# Residue replacements in a nanobody against a winged helix-turn-helix protein

The target was a winged helix-turn-helix domain-containing protein from the Terrabacteria group.

Target sequence: MAIPDFQAFMYPFLILLKDKKEHSLQEAYSFLAEHFQLTDEEKEERLPSGKQLVYHNRIGWARTYLSKAGLLRIVRRATFVITESGQELINDPSINKLSKNDLLKYKGIQTFLKSKE

Starting nanobody, numbered sequentially: QVQLQESGGGLVQAGDSLRLSCAASGRTFLIEEVGWFRQAPGKEREFVAGIILDGGNTHYADFVKGRFTISRDNVKNTVYLQMNSLKPEDTAVYYCAADDATYDYDGNGEYDYWGQGTQVTVSS

The two are predicted to dock like this:
């Protein structure tokens, strides 16, 4: 079994936020681990550095891409709320997942990717 | 990798002001939040102020009581802590710290990157 790629976490992350209330990163870890039915072994797997759990790291990247795309807003440390754009996206019945390609149209994503070069 | 360097500390009298700077270098595009912490001798390090770089939201420890203001200059990759109405109890080493895109909030609250610290001493 493999922990999902960070892209797979993006859409369910927004679903956690659909009630338009503030949610914590700790809540996101728990919700997404349950959503993908991560095993105890998967939840204990660490990056090669040993500093961080793999699924925490991938959820963190999902949060970052969603934030750069303007689909959620970070209101204080480890706490976020869905934006109007994010709400419109999850209310669209034709959308049930997100990829990095789906986000390339957002200016914040374009700026973020250029800054990595 | 991100490097942080504080500056602006010094010796001042009670009631004076100081502005601390936290200059970031390296892969600064990874930085999402910057915080200021302080540690007095024999005490644990404590949070002072933080800023979320996207949107500019700020938050402060209760003991600040409007005396300190955190701000940023995105062009210079620098975050400032303006400290007004300084008191002897503000004497401490001040550190800036940063979280990046992948920071882990699983129970310890530790920031990913830390500066070396700058001493602030407030005499009565």

All structures and binding changes came from computational assessment of predicted interfaces, and none was measured.

## Trial 1

Four replacements were made in the binder's CDR3: Ala101 to Leu, Tyr103 to Glu, Asp104 to Asn and Glu110 to Trp. On the target, Ala101 had contacted Trp61, Arg63 and Thr64, Tyr103 had hydrogen-bonded to Arg63 and Ala78, Asp104 had hydrogen-bonded to His56, and Glu110 had grazed Arg77.

With these replacements, the binder was predicted to hold the target less firmly, so the starting design remained the baseline. No reliable bound structure emerged. Leucine may have crowded the target helix carrying Trp61 and Thr64.

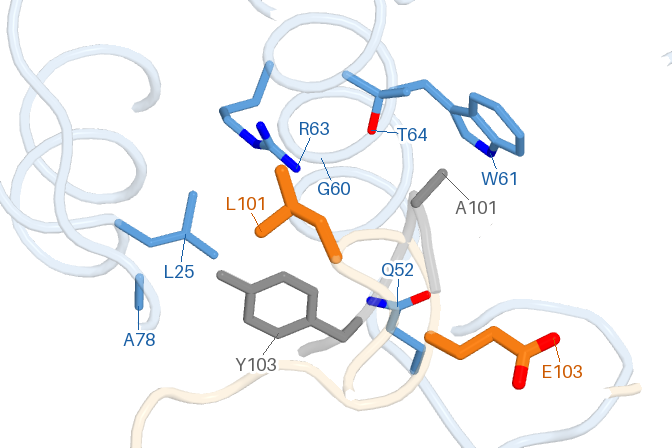
Ala101 to Leu and Tyr103 to Glu (old side chains gray, new orange) near target Trp61, Arg63, Thr64 and Ala78 (blue). These views use one predicted model apiece and draw its polar contacts as dashes; the text follows the consensus of the predictions, so the two can differ.

## Trial 2

The binder replacements were Ala101 to Ser, Thr102 to Val, Tyr103 to Leu and Tyr111 to Phe. Ala101 and Thr102 had rested against target Trp61, Tyr103 against target Leu25 and Ala78, and Tyr111 against target Arg77.

Relative to the baseline, this variant was predicted to bind far better, and it became the new baseline. Ser101 added a hydrogen bond to target Thr64, Val102 spread across target Asn57, Gly60 and Trp61, and the unchanged Asp104 gained hydrogen bonds to target Tyr29 and Gln52. Leu103 made little contact. A closer fit along the helix probably outweighed the lost tyrosine bonds, although no single replacement could be credited.

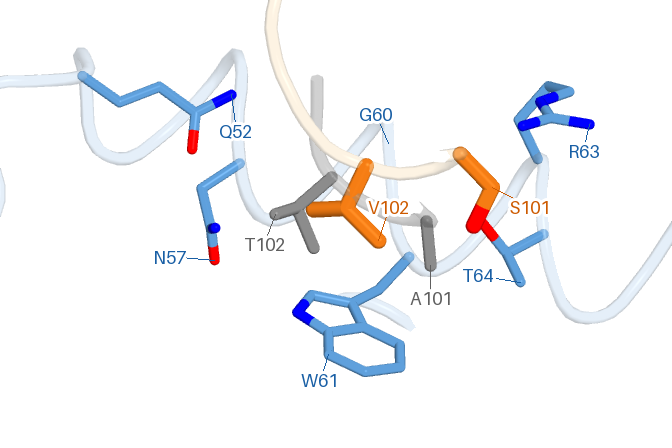
Thr102 to Val and Ala101 to Ser near target Asn57, Gly60, Trp61 and Thr64.

## Trial 3

Binder Gly55 was changed to Asn and Glu110 to Tyr. Gly55, in CDR2, had made no lasting contact, while the Glu110 backbone had hydrogen-bonded to target Arg77.

The complex was expected to form more readily, and both replacements entered the baseline. Asn55 brushed target Ile74, Tyr110 kept the backbone bond, and binder Asp99 now packed against target Arg77. Other contacts were lost, however, leaving the gain without a clear explanation.

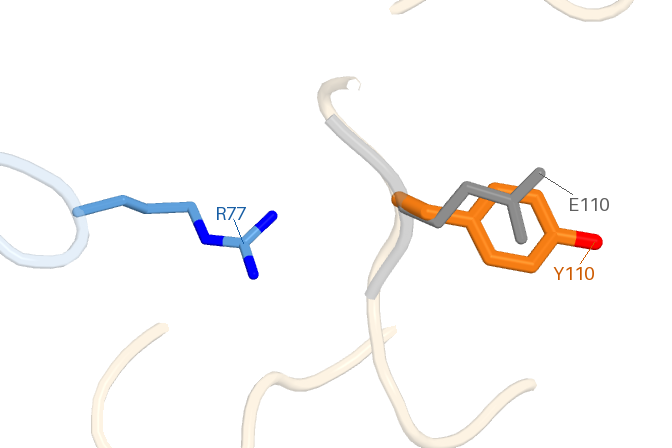
Glu110 to Tyr beside target Arg77.

## Trial 4

This trial combined Glu33 to Gly, Val102 to Ala, Tyr105 to Arg and Tyr110 to Gln. Val102 had covered target Asn57, Gly60 and Trp61, and the other three had met target Arg77, Glu33 only lightly.

For predicted binding, the set was strongly detrimental and was discarded. The binder could not be placed reliably. Alanine probably offered the helix less surface, and Arg105 may have repelled target Arg77.

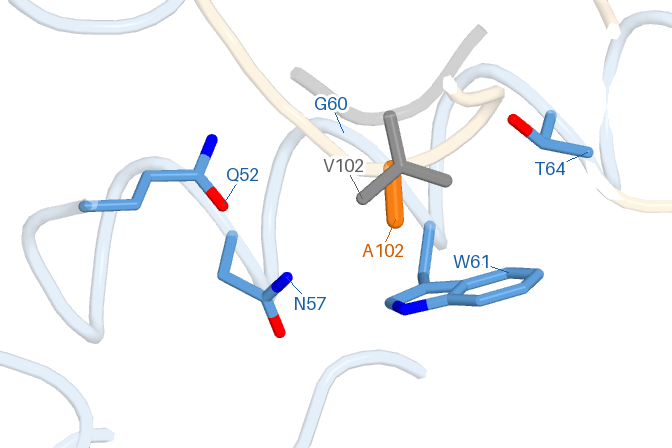
Val102 to Ala near target Asn57, Gly60 and Trp61.

## Trial 5

The binder received Phe29 to Tyr, Asp99 to Leu, Asp104 to Glu and Phe111 to Arg. Phe29, in CDR1, had lain against target Phe112, Ser115 and Lys116. Asp104 had hydrogen-bonded to target Tyr29, Gln52 and His56, while Asp99 and Phe111 had engaged target Arg77.

In short, the prediction was much worse binding, and the baseline stood. The bound geometry was uncertain, but removing the Asp99 salt bridge while adding positive charge near target Arg77 was a plausible cause.

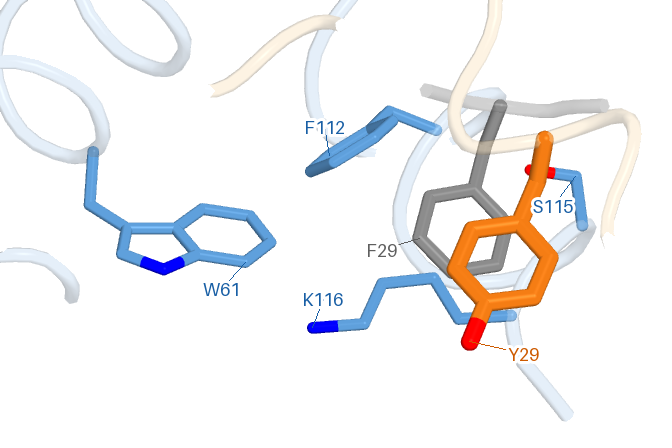
Phe29 to Tyr near target Trp61, Phe112, Ser115 and Lys116.

## Trial 6

Binder Tyr105 and Tyr110 were each changed to Glu. Tyr105 had packed against target Arg77 and Ala78, and Tyr110 had bonded to that arginine through its backbone.

The binder ended up with worse predicted binding, and neither replacement was kept. Glu105 formed a salt bridge with target Arg77, but Glu110 lost the backbone bond. The new ion pair may not have repaid the loss of aromatic surface and the cost of stripping water from charged groups.

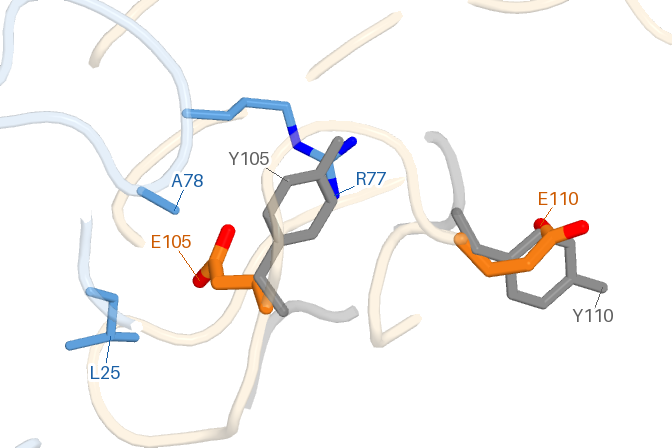
Tyr105 to Glu and Tyr110 to Glu near target Leu25, Arg77 and Ala78.

## Trial 7

The same binder positions, both contacting target Arg77, were varied again: Tyr105 to Asp and Tyr110 to Lys.

With this pair, the modelled binder held the target less firmly, leaving the baseline unchanged. Asp105 made a salt bridge with target Arg77 and a backbone hydrogen bond to target Gln26, and Lys110 retained the backbone bond. Added polar contacts again did not suffice, suggesting that at least one tyrosine suited this loop better than a charged residue.

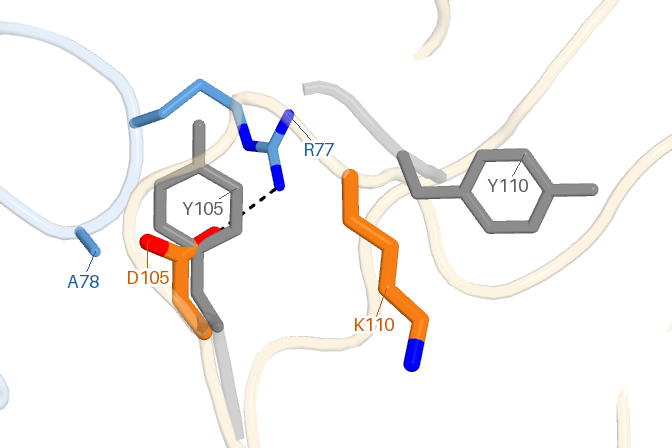
Tyr105 to Asp and Tyr110 to Lys near target Arg77 and Ala78.

## Trial 8

The binder replacements were Asp99 to Glu and Tyr110 to Trp. Asp99 had both packed against target Arg77 and formed a salt bridge with it, and Tyr110 had supplied a backbone bond.

Relative to the baseline, the variant was computed to bind far worse and was dropped. Both polar interactions survived, and only the packing at position 99 disappeared. The larger side chains may have fitted poorly, but the contacts did not explain so large a loss.

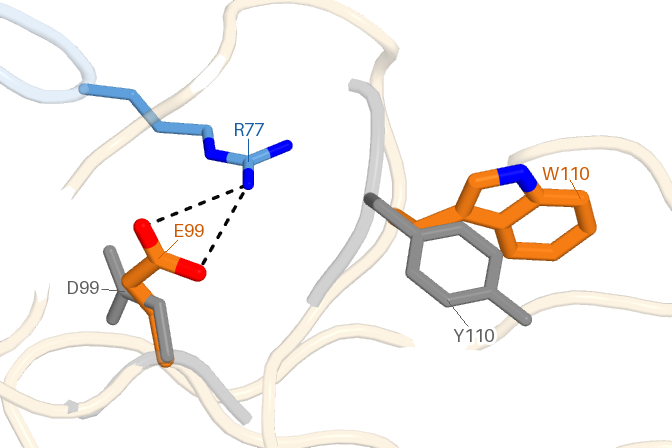
Asp99 to Glu and Tyr110 to Trp beside target Arg77.

## Trial 9

Binder Ser101 was changed to Pro and Phe111 to Val. Ser101 had hydrogen-bonded to target Arg63 and Thr64, and Phe111 had leaned on target Arg77.

The complex was predicted to form much less readily, so the baseline was retained. No dependable structure resulted. Proline lacks both a hydroxyl and a backbone amide hydrogen, so it may have disrupted bonding to the helix, while valine may have covered the arginine less well.

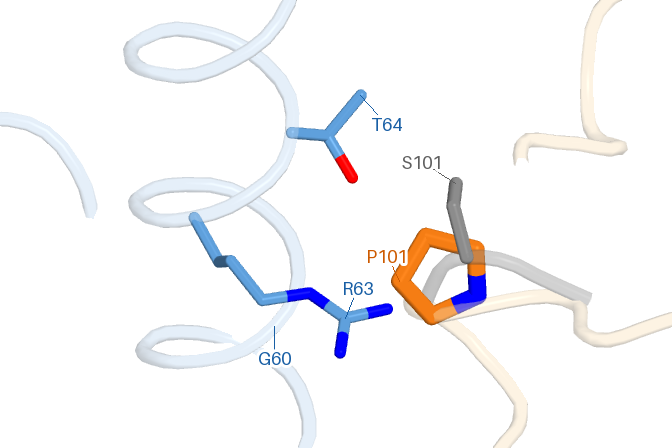
Ser101 to Pro near target Gly60, Arg63 and Thr64.

## Trial 10

This trial paired Asn55 to Leu with Leu103 to Glu. Asn55 had only grazed target Ile74, as Leu103 had target Leu25 and Gln52.

As far as modelled binding went, the pair was highly detrimental and was not adopted. The binder's placement was unresolved, and the faint earlier contacts explained little. Glu103 had also appeared in trial 1, hinting that an acid was unwelcome there, although it was never tested alone.

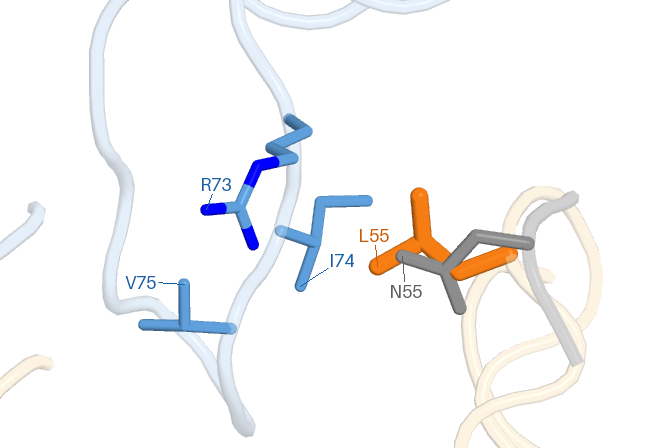
Asn55 to Leu, overlaid on the baseline pose, near target Arg73, Ile74 and Val75.

## Trial 11

The binder received Glu32 to Asp, Ser101 to Ala, Leu103 to Thr and Phe111 to Tyr. On the target, Glu32 had formed a salt bridge with Arg63, Ser101 had bonded to Arg63 and Thr64, Leu103 had brushed Leu25 and Gln52, and Phe111 had rested on Arg77.

In brief, much worse binding was predicted, and the baseline stayed. Asp32 and Tyr111 preserved their predecessors' contacts, but Ala101 made no hydrogen bonds, and binder Asp104 lost those to target Tyr29 and Gln52. Partly reversing trial 2 appeared to loosen this stretch of CDR3.

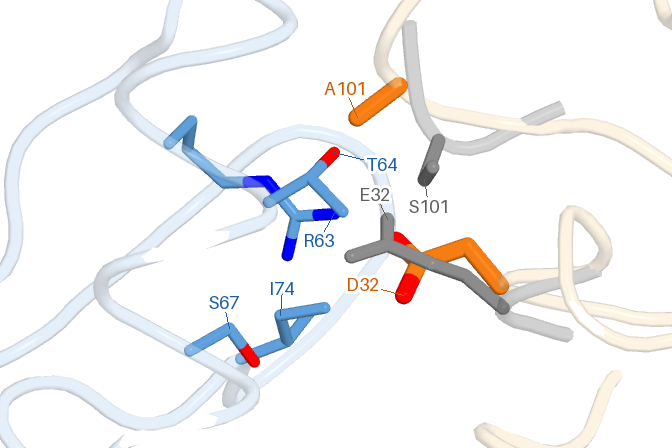
Ser101 to Ala and Glu32 to Asp near target Arg63, Thr64 and Ile74.

## Trial 12

The binder replacements were Leu53 to Trp in CDR2 and Asp106 to Gly, Asn108 to Gly and Gly109 to Asp in CDR3. None of the old residues had made steady contact, although Gly109 had skimmed target Arg77.

The binder ended up with better predicted binding and became the baseline. Of the new residues, only Gly108 engaged the target, through a backbone hydrogen bond to Arg77. Elsewhere, binder Phe29 reached target Trp61 and Lys68, and binder Glu32 bonded to the target Ala78 backbone, while Ser101 lost some contact with target Thr64. The loops may have settled differently, making the benefit partly indirect.

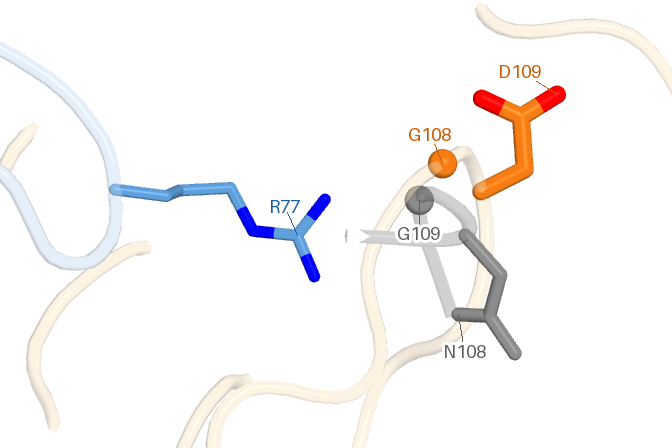
Asn108 to Gly and Gly109 to Asp near target Arg77.

## Trial 13

This trial combined Arg27 to Ile, Ile52 to Phe, Tyr105 to Phe and Phe111 to Gly. On the target, Arg27 had grazed Trp61, Ile52 had packed against Ile74 and Arg76, and both aromatic residues had contacted Arg77.

The binder was expected to hold the target far less firmly, and the set was rejected. No trustworthy complex was obtained. Glycine removed a ring beside target Arg77, and Phe52 may have been too bulky for the target's strand.

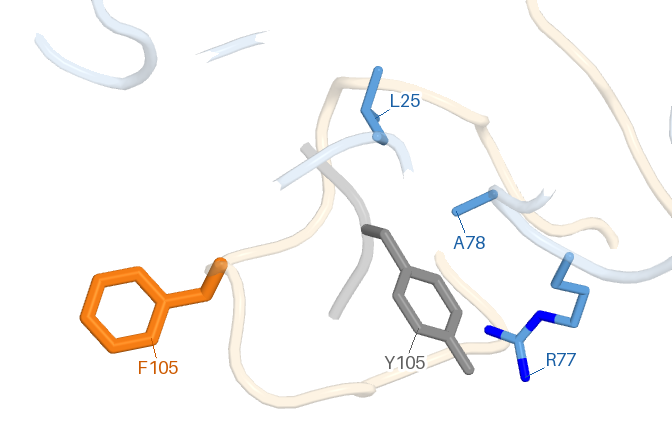
Tyr105 to Phe, overlaid on the baseline pose, near target Leu25, Arg77 and Ala78.

## Trial 14

The binder received Ile52 to Met, Asp54 to Gly, Asp99 to Ser and Tyr110 to Met. Ile52 had rested on target Ile74 and Arg76. Asp54 and Asp99 had formed salt bridges with target Lys68 and Arg77, respectively, and the Tyr110 backbone had bonded to the latter.

Relative to the baseline, which was kept, predicted binding was far worse. New contacts could not be assigned, but giving up both salt bridges on this basic surface probably contributed.

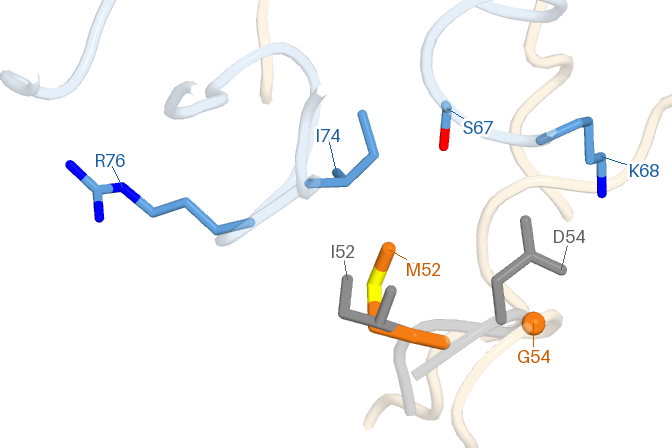
Ile52 to Met and Asp54 to Gly near target Lys68, Ile74 and Arg76.

## Trial 15

The binder replacements were Leu30 to Ala, Glu32 to Asp, Tyr105 to Phe and Tyr110 to Asn. On the target, Leu30 had packed against Trp61, Glu32 had linked Arg63, Ile74 and Ala78, and both tyrosines had contacted Arg77.

The complex was computed to form far less readily, and the baseline stood. The binding mode remained unclear. Shortening both CDR1 side chains may have weakened packing on target Trp61 and put target Ala78 out of reach.

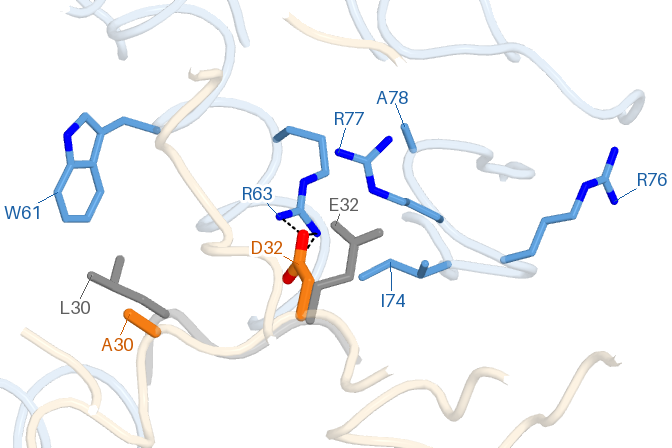
Glu32 to Asp and Leu30 to Ala near target Trp61, Arg63, Ile74 and Ala78.

## Trial 16

This trial combined Phe29 to Trp, Val102 to Glu, Leu103 to Met and Tyr105 to Glu. Phe29 and Val102 had both packed around target Trp61, Leu103 had made only glancing contacts, and Tyr105 had lain against target Arg77 and Ala78.

For predicted binding, the set was strongly detrimental and was not carried forward. No convincing arrangement emerged. Glu102 probably put a charge where valine had fitted closely against target Gly60 and Trp61, though the other replacements may also have mattered.

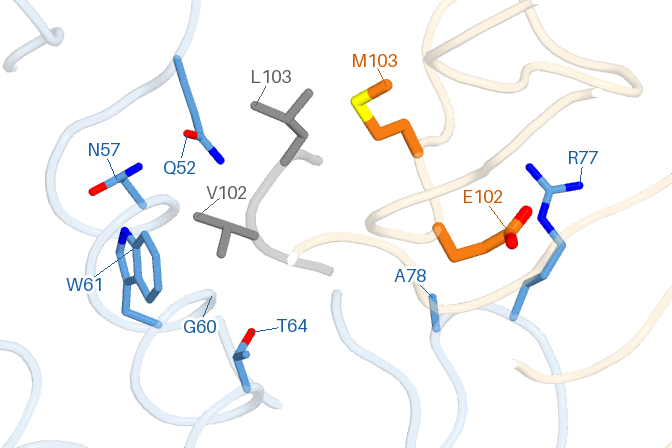
Val102 to Glu and Leu103 to Met, overlaid on the baseline pose, near target Gln52, Asn57, Gly60 and Trp61.

## Trial 17

The binder received Arg27 to Glu, Glu32 to Ile, Ser101 to Gly and Asp104 to Glu. On the target, Arg27 had brushed Trp61, Glu32 had paired with Arg63, Ser101 had bonded to Arg63 and Thr64, and Asp104 to Tyr29, Gln52 and His56.

In short, far worse binding was expected, and the baseline was unchanged. The interface could not be modelled reliably. Losing the Glu32 carboxylate and Ser101 hydroxyl, while lengthening residue 104, probably disturbed several polar anchors at once.

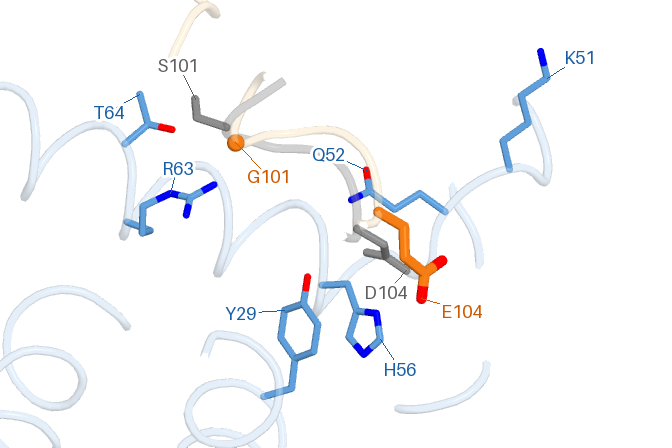
Asp104 to Glu and Ser101 to Gly near target Tyr29, Gln52, His56, Arg63 and Thr64.

## Final design and target preferences

The best design came from trial 12 and also carried the replacements from trials 2 and 3. It was predicted to bind far better than the starting nanobody, with a confidently modelled interface.

Final sequence: QVQLQESGGGLVQAGDSLRLSCAASGRTFLIEEVGWFRQAPGKEREFVAGIIWDNGNTHYADFVKGRFTISRDNVKNTVYLQMNSLKPEDTAVYYCAADDSVLDYGGGDYFDYWGQGTQVTVSS

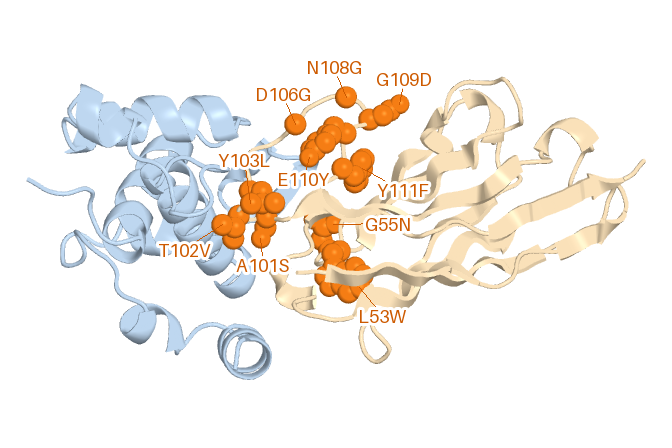
The final complex, with the target pale blue, the binder pale orange and side chains differing from the start as orange spheres.

Because replacements were always made in groups, preferences at single positions remained inferences. Along the target helix carrying Trp61, the predictions favored compact CDR3 residues: Ser101 for hydrogen bonding, nonpolar Val102 for packing, and Asp104 for bonds to target Tyr29, Gln52 and His56. Hydrophobic binder residues Phe29 and Leu30 also covered target Trp61, and Ile52 met the strand at target Ile74 and Arg76.

The predictions also favored keeping binder Glu32, Asp54 and Asp99 opposite target Arg63, Lys68 and Arg77, respectively. Target Arg77 was further held by aromatic packing from binder Tyr105 and Phe111 and backbone bonds from Gly108 and Tyr110. The disfavored combinations removed or resized those acids, put charge at binder positions 102, 103 or 105, replaced Ser101, or gave up the ring at position 111.